# Reading a minibinder interface through its substitutions

Target, a bacterial N-acetyltransferase domain-containing protein: MTIEFESAAPEHADELVRVRINAMRESLTRIGRFDPERARERFLGGFTPEHTRFINFQGERVGFVVVKPEGGALKLDHLYIEPEFQRLGIGASVLRSIFSVADEHGLKITVTALRDSDSNQFYLRHGFEYQDESEWDINYIRFPQPLAVSIS

Starting minibinder, 64 residues: MKKKMTKKEEEELLKKIAELIKNGKISIEKYIKIIRAFAKKFEISYKTRVALAMLQWVLESQNN

The two are predicted to dock like this:
Amino acid sequence: MTIEFESAAPEHADELVRVRINAMRESLTRIGRFDPERARERFLGGFTPEHTRFINFQGERVGFVVVKPEGGALKLDHLYIEPEFQRLGIGASVLRSIFSVADEHGLKITVTALRDSDSNQFYLRHGFEYQDESEWDINYIRFPQPLAVSIS
Amino acid sequence: MKKKMTKKEEEELLKKIAELIKNGKISIEKYIKIIRAFAKKFEISYKTRVALAMLQWVLESQNN
Repeated sequence: MTIEFESAAPEHADELVRVRINAMRESLTRIGRFDPERARERFLGGFTPEHTRFINFQGERVGFVVVKPEGGALKLDHLYIEPEFQRLGIGASVLRSIFSVADEHGLKITVTALRDSDSNQFYLRHGFEYQDESEWDINYIRFPQPLAVSIS
Repeated sequence: MKKKMTKKEEEELLKKIAELIKNGKISIEKYIKIIRAFAKKFEISYKTRVALAMLQWVLESQNN
């Protein structure tokens, strides 16, 4: 599976909000936490275009990912895939790309999932471990893996 | 046994790598060789290693 990344710019804010709301609707509706206006406000308040990349699959923008420095680690701040492209392994491919970079530099990755959301199992399946939690969120951490024998 | 890099030396490394990426003068393969060579000889602070990782991710994004 081949995915490519495309840098976002400030003018993409509304498209990114739409992608995020579309991607989160089903899972957050299930747990009673879907609030699109609040989601818009929260995203825009923290939007950093320089850390934001569209995910391109077969020439089409299918989602986006945000990775930024935080606390001496890489923070996976957002990873959202449009519903039509979910369950094709795109999210896993994005994580592999980030893991490759993190492992090259011996870096931890952190991520936060809403309590009871589907994201918790996704991160656990991909090697993240429980770190701590708050009333609304569960924080996960992935430790860097030893470098494999390089072919690239 | 690794020597610690000074803060100034780390800043210079970051500037040089960022310039090479901006000017299209470094492949991902060459970037990795350079970073591994530095990491073998020097202890680089965690903050600078994060910055280098972000530059690597930028470099990979330019391969569209």

The site on the target combines a helical face, carrying S97, V101, E104 and H105, with strand residues that include F5, R53, V67, P69, A73 and L74. Target loops add G72, G106 and L107. The binder meets this surface with its second and third helices.

All structures and outcomes here are computed rather than measured, so experiments might disagree. Each trial is compared with the parent sequence, meaning the best design up to that point.

## Trial 1

In binder helix 3, L52 grazes target H105, while Q56 hydrogen-bonds to that histidine and rests on target V101. Is complex formation favoured or disfavoured by L to I at position 52 together with Q to M at position 56?

It is predicted to be disfavoured, and the parent sequence stays. The variant has no reliable modelled placement on the target, so contacts cannot explain the loss, and neither substitution can be blamed alone.

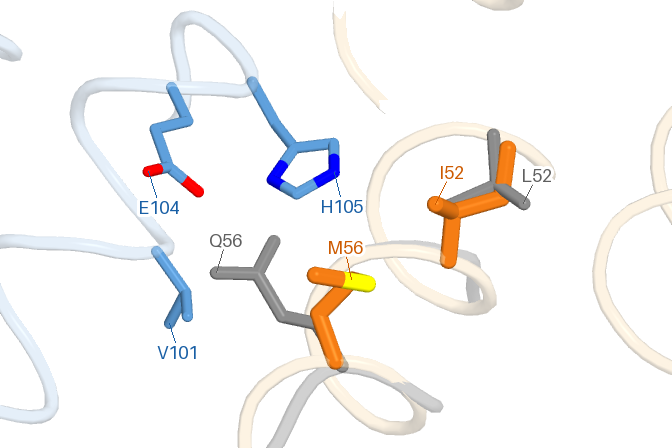
L to I at position 52 and Q to M at position 56, with old side chains in gray, new ones in orange and target V101, E104 and H105 in blue. These views use one predicted model apiece and draw its polar contacts as dashes; the text goes by what most predictions agree on, which may be fewer bonds.

## Trial 2

Binder Q56 still lies against target V101 and hydrogen-bonds to H105. Does Q to L at position 56, on its own, make the association less stable?

No, the predicted association becomes far more stable, and the substitution is carried forward. L56 gives up the hydrogen bond and packs against target V101 and E104. Binder Y31 gains a hydrogen bond to target H105, L52 settles against that histidine and I32 meets target E104, although S61 loses its bond to target R53. Leucine probably suits the nonpolar surface around V101 and helps its neighbours seat.

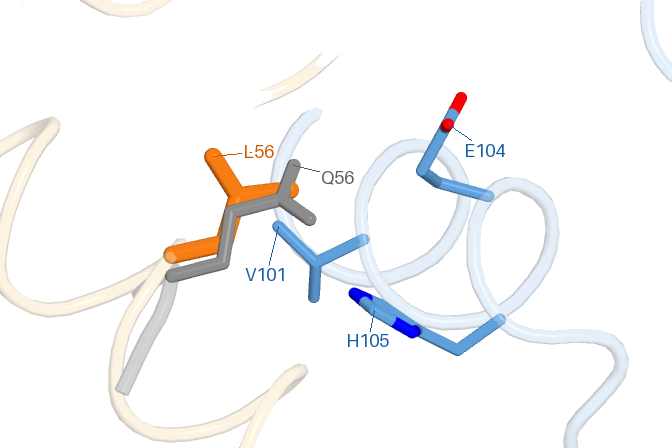
Q to L at position 56, beside target V101, E104 and H105.

## Trial 3

Late in binder helix 3, E60 only brushes target S97 and V101. How is the thermodynamic favourability of binding affected by E to I at position 60?

It goes up in the prediction, and I60 joins the parent sequence. The isoleucine makes only glancing contact with target S100 and V101, while binder A53 gains packing with target L74, and M54 with target K68 and P69. Removing a charge beside a nonpolar patch may help, but the direct contacts explain little.

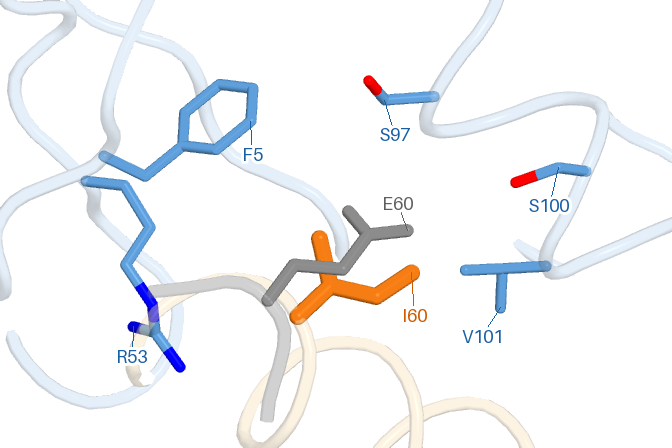
E to I at position 60, with target F5, R53, S97, S100 and V101.

## Trial 4

I32, in binder helix 2, leans on target E104. Suppose I to D at position 32 were present. Would the design become a poorer binder?

Yes, it is predicted to be a far poorer one, so I32 stays. The aspartate brings a negative charge close to target E104, and the salt bridge from binder R36 to that glutamate disappears. Repulsion between the carboxylates is the likely cause.

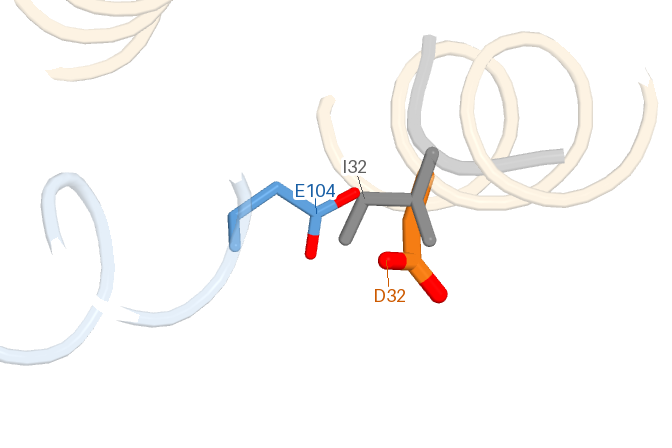
I to D at position 32, next to target E104.

## Trial 5

Binder L52 sits against target H105. Does L to T at position 52 push affinity up or down?

Predicted affinity goes down, and leucine is retained. Threonine hardly reaches H105, and binder R49 loses its hydrogen bond to that residue's backbone, despite gaining some packing nearby. A shorter, more polar side chain probably covers the histidine less well, and threonine is also less suited to a helix.

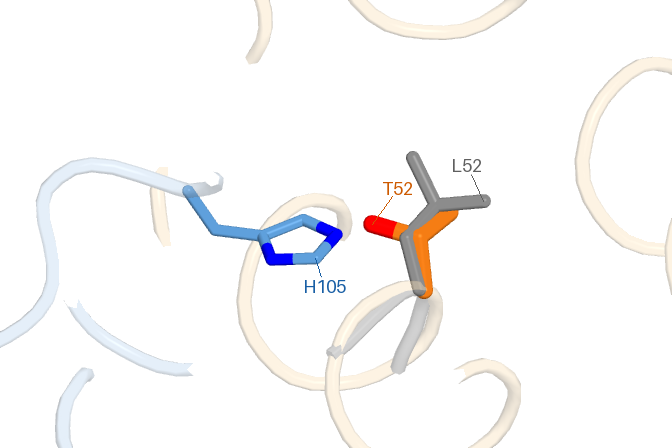
L to T at position 52, beside target H105.

## Trial 6

From binder helix 2, Y31 both packs against target H105 and hydrogen-bonds to it. Is complex formation favoured or disfavoured by Y to M at position 31?

It is strongly disfavoured in the model, and the parent sequence stands. M31 finds no lasting contact with the target. Binder I32 also loses its packing with target E104, and L52 with target H105. Methionine has neither an aromatic ring nor a hydroxyl, which likely explains why it cannot hold the histidine.

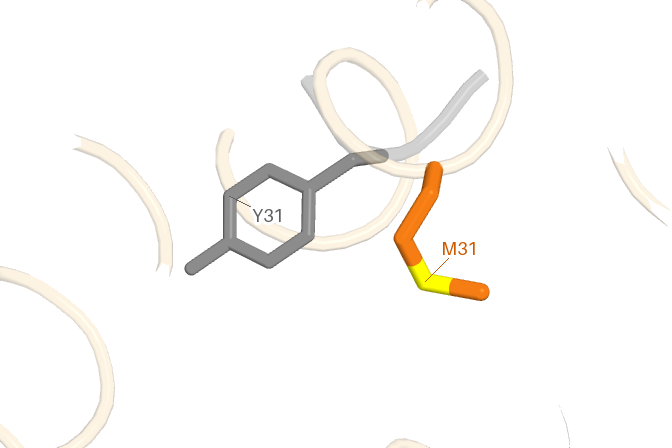
Y to M at position 31, with the parent binder overlaid on the variant's pose.

## Trial 7

Binder L52 touches target H105, and W57, further along helix 3, spreads over target F5, V67, S97 and I98. Does L to N at position 52, combined with W to N at position 57, make the association less stable?

Yes, it is computed to be far less stable, and both substitutions are dropped. No dependable bound arrangement emerges. Small polar amides plausibly fail to replace the hydrophobic packing, though each substitution's share is unknown.

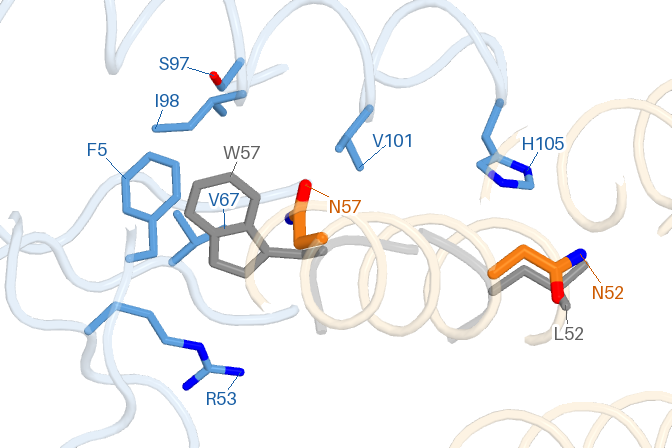
L to N at position 52 and W to N at position 57, overlaid on the parent pose near target F5, V67, S97, I98 and H105.

## Trial 8

Binder I32 packs alongside the acidic target residue E104. How is the thermodynamic favourability of binding affected by I to K at position 32?

It is essentially unaffected in the prediction, so the parent sequence keeps isoleucine. K32 also lies against E104, presumably using the hydrocarbon part of its side chain. Its positive charge brings no evident benefit.

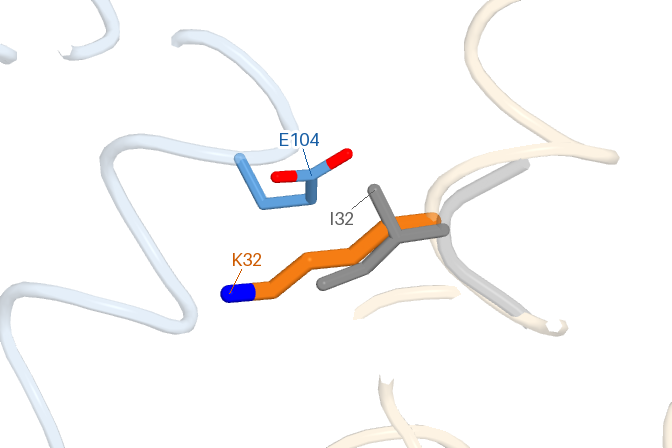
I to K at position 32, next to target E104.

## Trial 9

In the middle of binder helix 3, A53 nestles against target L74 and H105. Suppose A to V at position 53 were present. Would the design bind more poorly?

Yes, predicted binding is much poorer, and alanine stays. Valine reaches target V101 and L107 as well as L74 and H105, but binder V50 loses target G72, and M54 loses target V67 and K68. The extra bulk may wedge the helix away from its other contacts, so touching more residues need not mean fitting better.

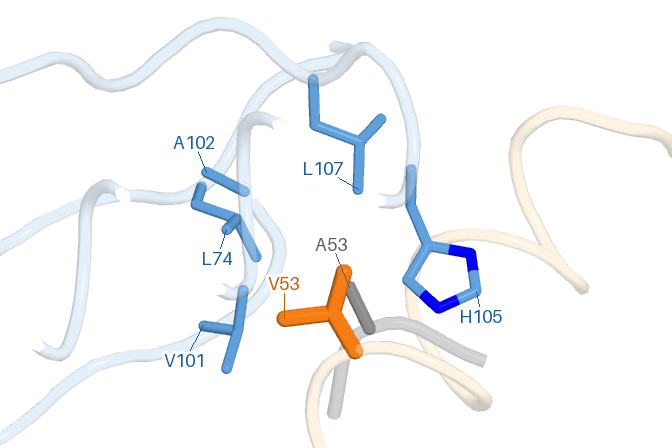
A to V at position 53, among target L74, V101, A102, H105 and L107.

## Trial 10

Binder R36, in helix 2, forms a salt bridge with target E104. Binder R49, in helix 3, hydrogen-bonds to the target backbone at H105 and G106. Would you expect R to L at position 36, with R to G at position 49, to push affinity up or down?

Computed affinity goes sharply down, and both arginines remain. The variant cannot be placed on the target with confidence. Losing both polar anchors is a plausible cause, and glycine may loosen the helix, but this trial cannot separate the effects.

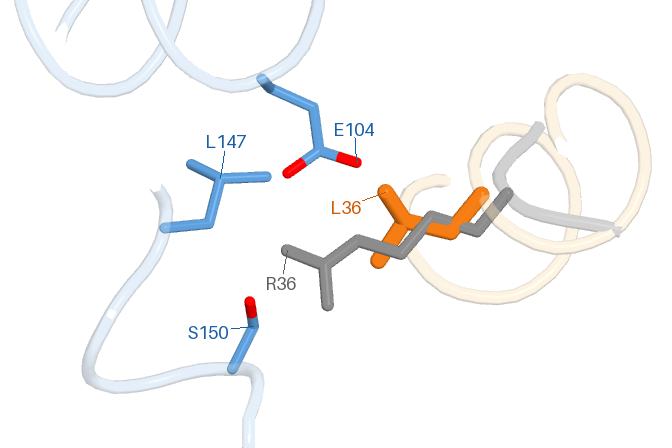
R to L at position 36, overlaid on the parent pose with target E104, L147 and S150.

## Trial 11

Early in binder helix 3, Y46 rests on target L107, while W57 covers target F5, V67, S97 and I98. Is complex formation favoured or disfavoured by Y to V at position 46 plus W to M at position 57?

It is predicted to be favoured, and both substitutions enter the parent sequence. V46 meets target G72, and M57 lies against target R53, V67 and V101. Binder R49 gains packing with target H105, and S61 with target F5, while M54 and L56 give up some contact. Smaller side chains that remain hydrophobic may let the helix settle more comfortably, though the credit belongs to the pair.

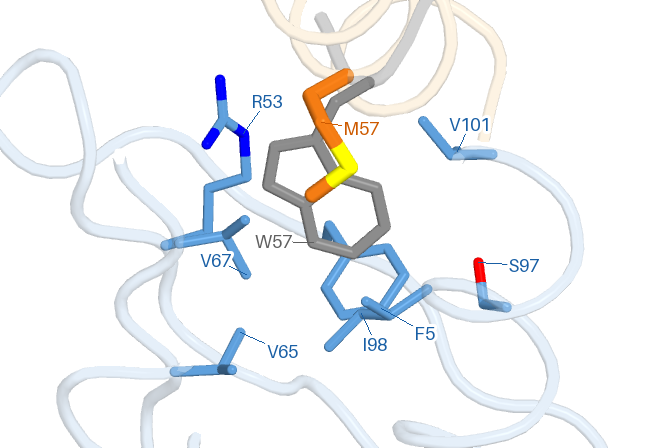
W to M at position 57, with target F5, R53, V67, S97, I98 and V101.

## Trial 12

Binder R49 now packs against target H105 while bonding to the backbone of H105 and G106. Binder A53 touches target L74 and H105. Does R to S at position 49, together with A to W at position 53, make the association less stable?

Yes, the modelled association is much less stable, and neither substitution is kept. There is no trustworthy bound structure to inspect. Serine may be too short to reach the target backbone, and tryptophan may crowd a space where even valine fares badly.

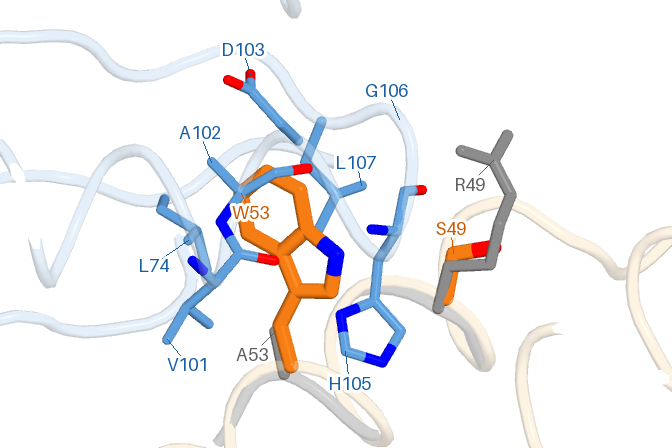
R to S at position 49 and A to W at position 53, overlaid on the parent pose near target L74, V101, H105, G106 and L107.

## Trial 13

K41, in binder helix 2, has no persistent target contact, whereas V50 in helix 3 sits among target P69, G72, A73 and L107. How is the favourability of binding affected by K to Y at position 41 with V to R at position 50?

It is predicted to fall steeply, leaving the parent sequence unchanged. The variant's position on the target is uncertain. A long, charged arginine could fit poorly in valine's largely nonpolar niche, although an effect from position 41 cannot be excluded.

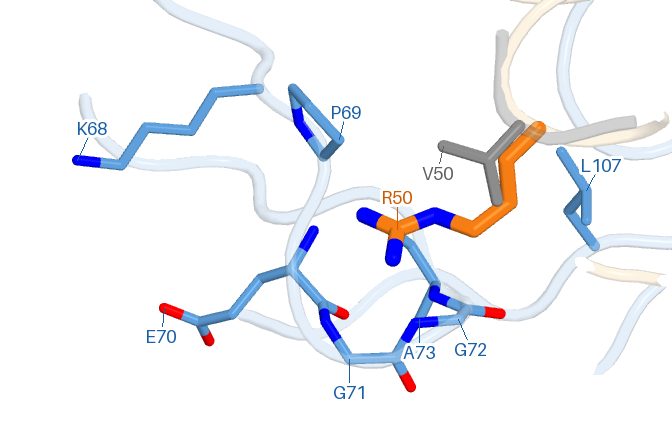
V to R at position 50, overlaid on the parent pose beside target K68 through A73 and L107.

## Trial 14

Binder I32 still contacts target E104. Suppose I to M at position 32 were present. Would the design become a poorer binder?

No, it is expected to be about as good as before, and isoleucine stays. M32 keeps the packing with E104, though binder L52 loses its packing with target H105. As with lysine, a side chain with enough hydrocarbon and no negative charge seems sufficient.

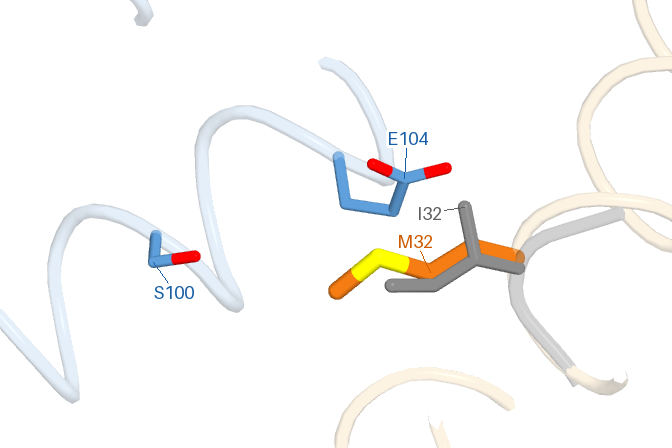
I to M at position 32, with target S100 and E104.

## Trial 15

Binder Y31 engages target H105 through packing and a hydrogen bond. Which way does Y to I at position 31 push affinity?

Down, according to the prediction, so tyrosine is retained. I31 makes no consistent target contact, and its neighbour I32 slips off target E104. Together with the methionine result, this suggests that hydrophobicity alone cannot replace tyrosine's shape and hydroxyl.

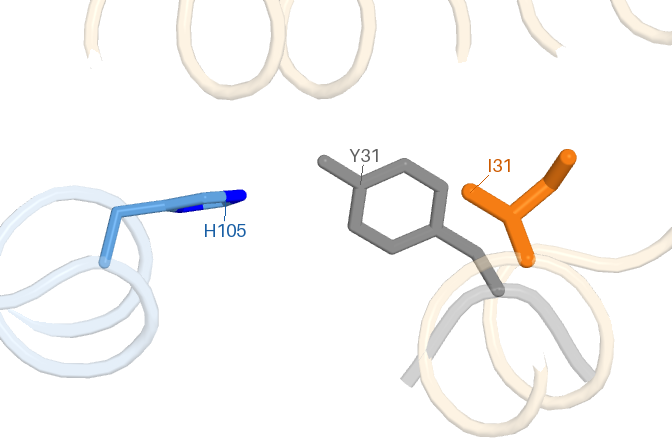
Y to I at position 31, near target H105.

## Trial 16

Binder R49 lies against target H105 and hydrogen-bonds to the backbone there and at G106. Is complex formation favoured or disfavoured by R to Y at position 49?

It is heavily disfavoured in the model, and R49 stays. No convincing docked arrangement is found, but this time the loss traces to position 49 alone. A rigid tyrosine probably cannot reproduce the bonds that a flexible, positive arginine offers to backbone carbonyls at the end of the target helix.

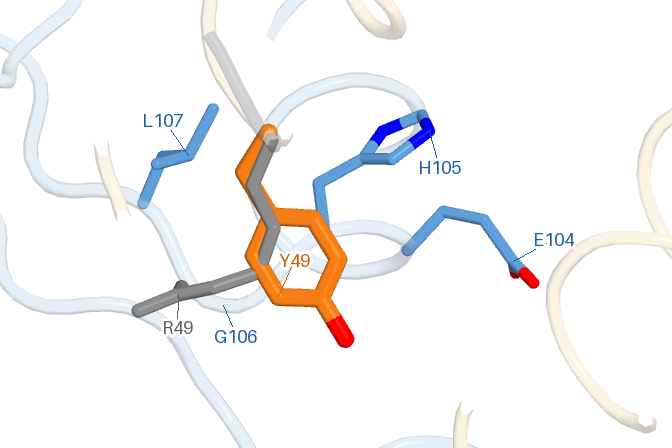
R to Y at position 49, overlaid on the parent pose with target E104, H105, G106 and L107.

## Trial 17

V58, in binder helix 3, makes no sustained contact with the target. Does V to E at position 58 make the association less stable?

No, predicted stability is about the same, and the parent sequence keeps valine. E58 only skims target R53, apparently too loosely for the opposite charges to matter.

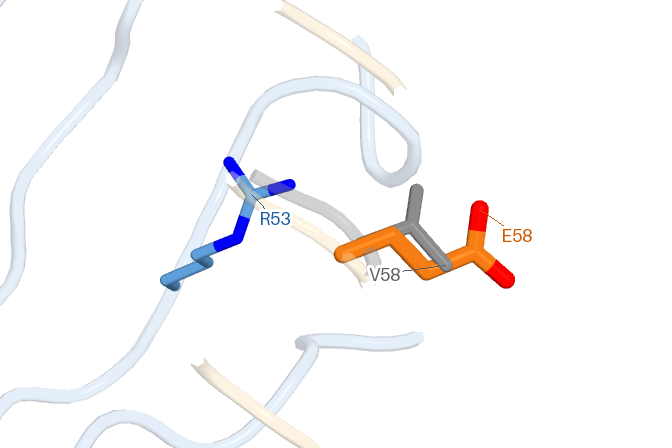
V to E at position 58, near target R53.

## The best design and what the target wants

The best design combines Q to L at position 56, E to I at position 60, Y to V at position 46 and W to M at position 57. It is predicted to bind far better than the starting design, with a confidently modelled interface.

Its sequence: MKKKMTKKEEEELLKKIAELIKNGKISIEKYIKIIRAFAKKFEISVKTRVALAMLLMVLISQNN

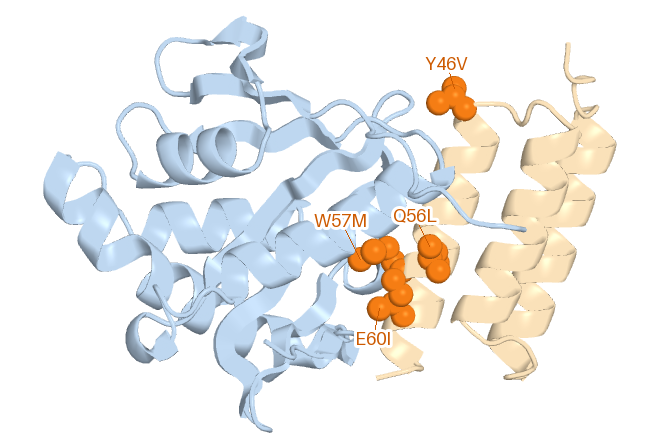
The whole final complex, with the target in pale blue, the binder in pale orange and side chains that differ from the start as orange spheres.

The predictions favour a binder that surrounds target E104 and H105. Tyrosine at binder position 31 and leucine at 52 hold the histidine, while arginine at 49 bonds to the adjoining target backbone. Binder R36 pairs with target E104, although its contribution is never isolated. Isoleucine, lysine and methionine serve about equally at binder position 32.

Along the rest of helix 3, the predictions favour hydrophobic side chains of suitable size. Valines at binder positions 46 and 50 lie by target G72, a small alanine at 53 fits against target L74 and H105, and methionine at 54 covers target P69 and L74. Leucine at 56 and methionine at 57 meet target V101, and isoleucine at 60 reaches target F5 in the final complex. The choices at 46 and 57 are supported only as a pair.

The predictions argue against a negative charge at binder position 32, added bulk at 53, a short polar residue at 52, and giving up the hydrogen bonds of Y31 or R49. Arginine at 50 and asparagine at 57 also look best avoided, with less certainty because each appears only alongside another substitution.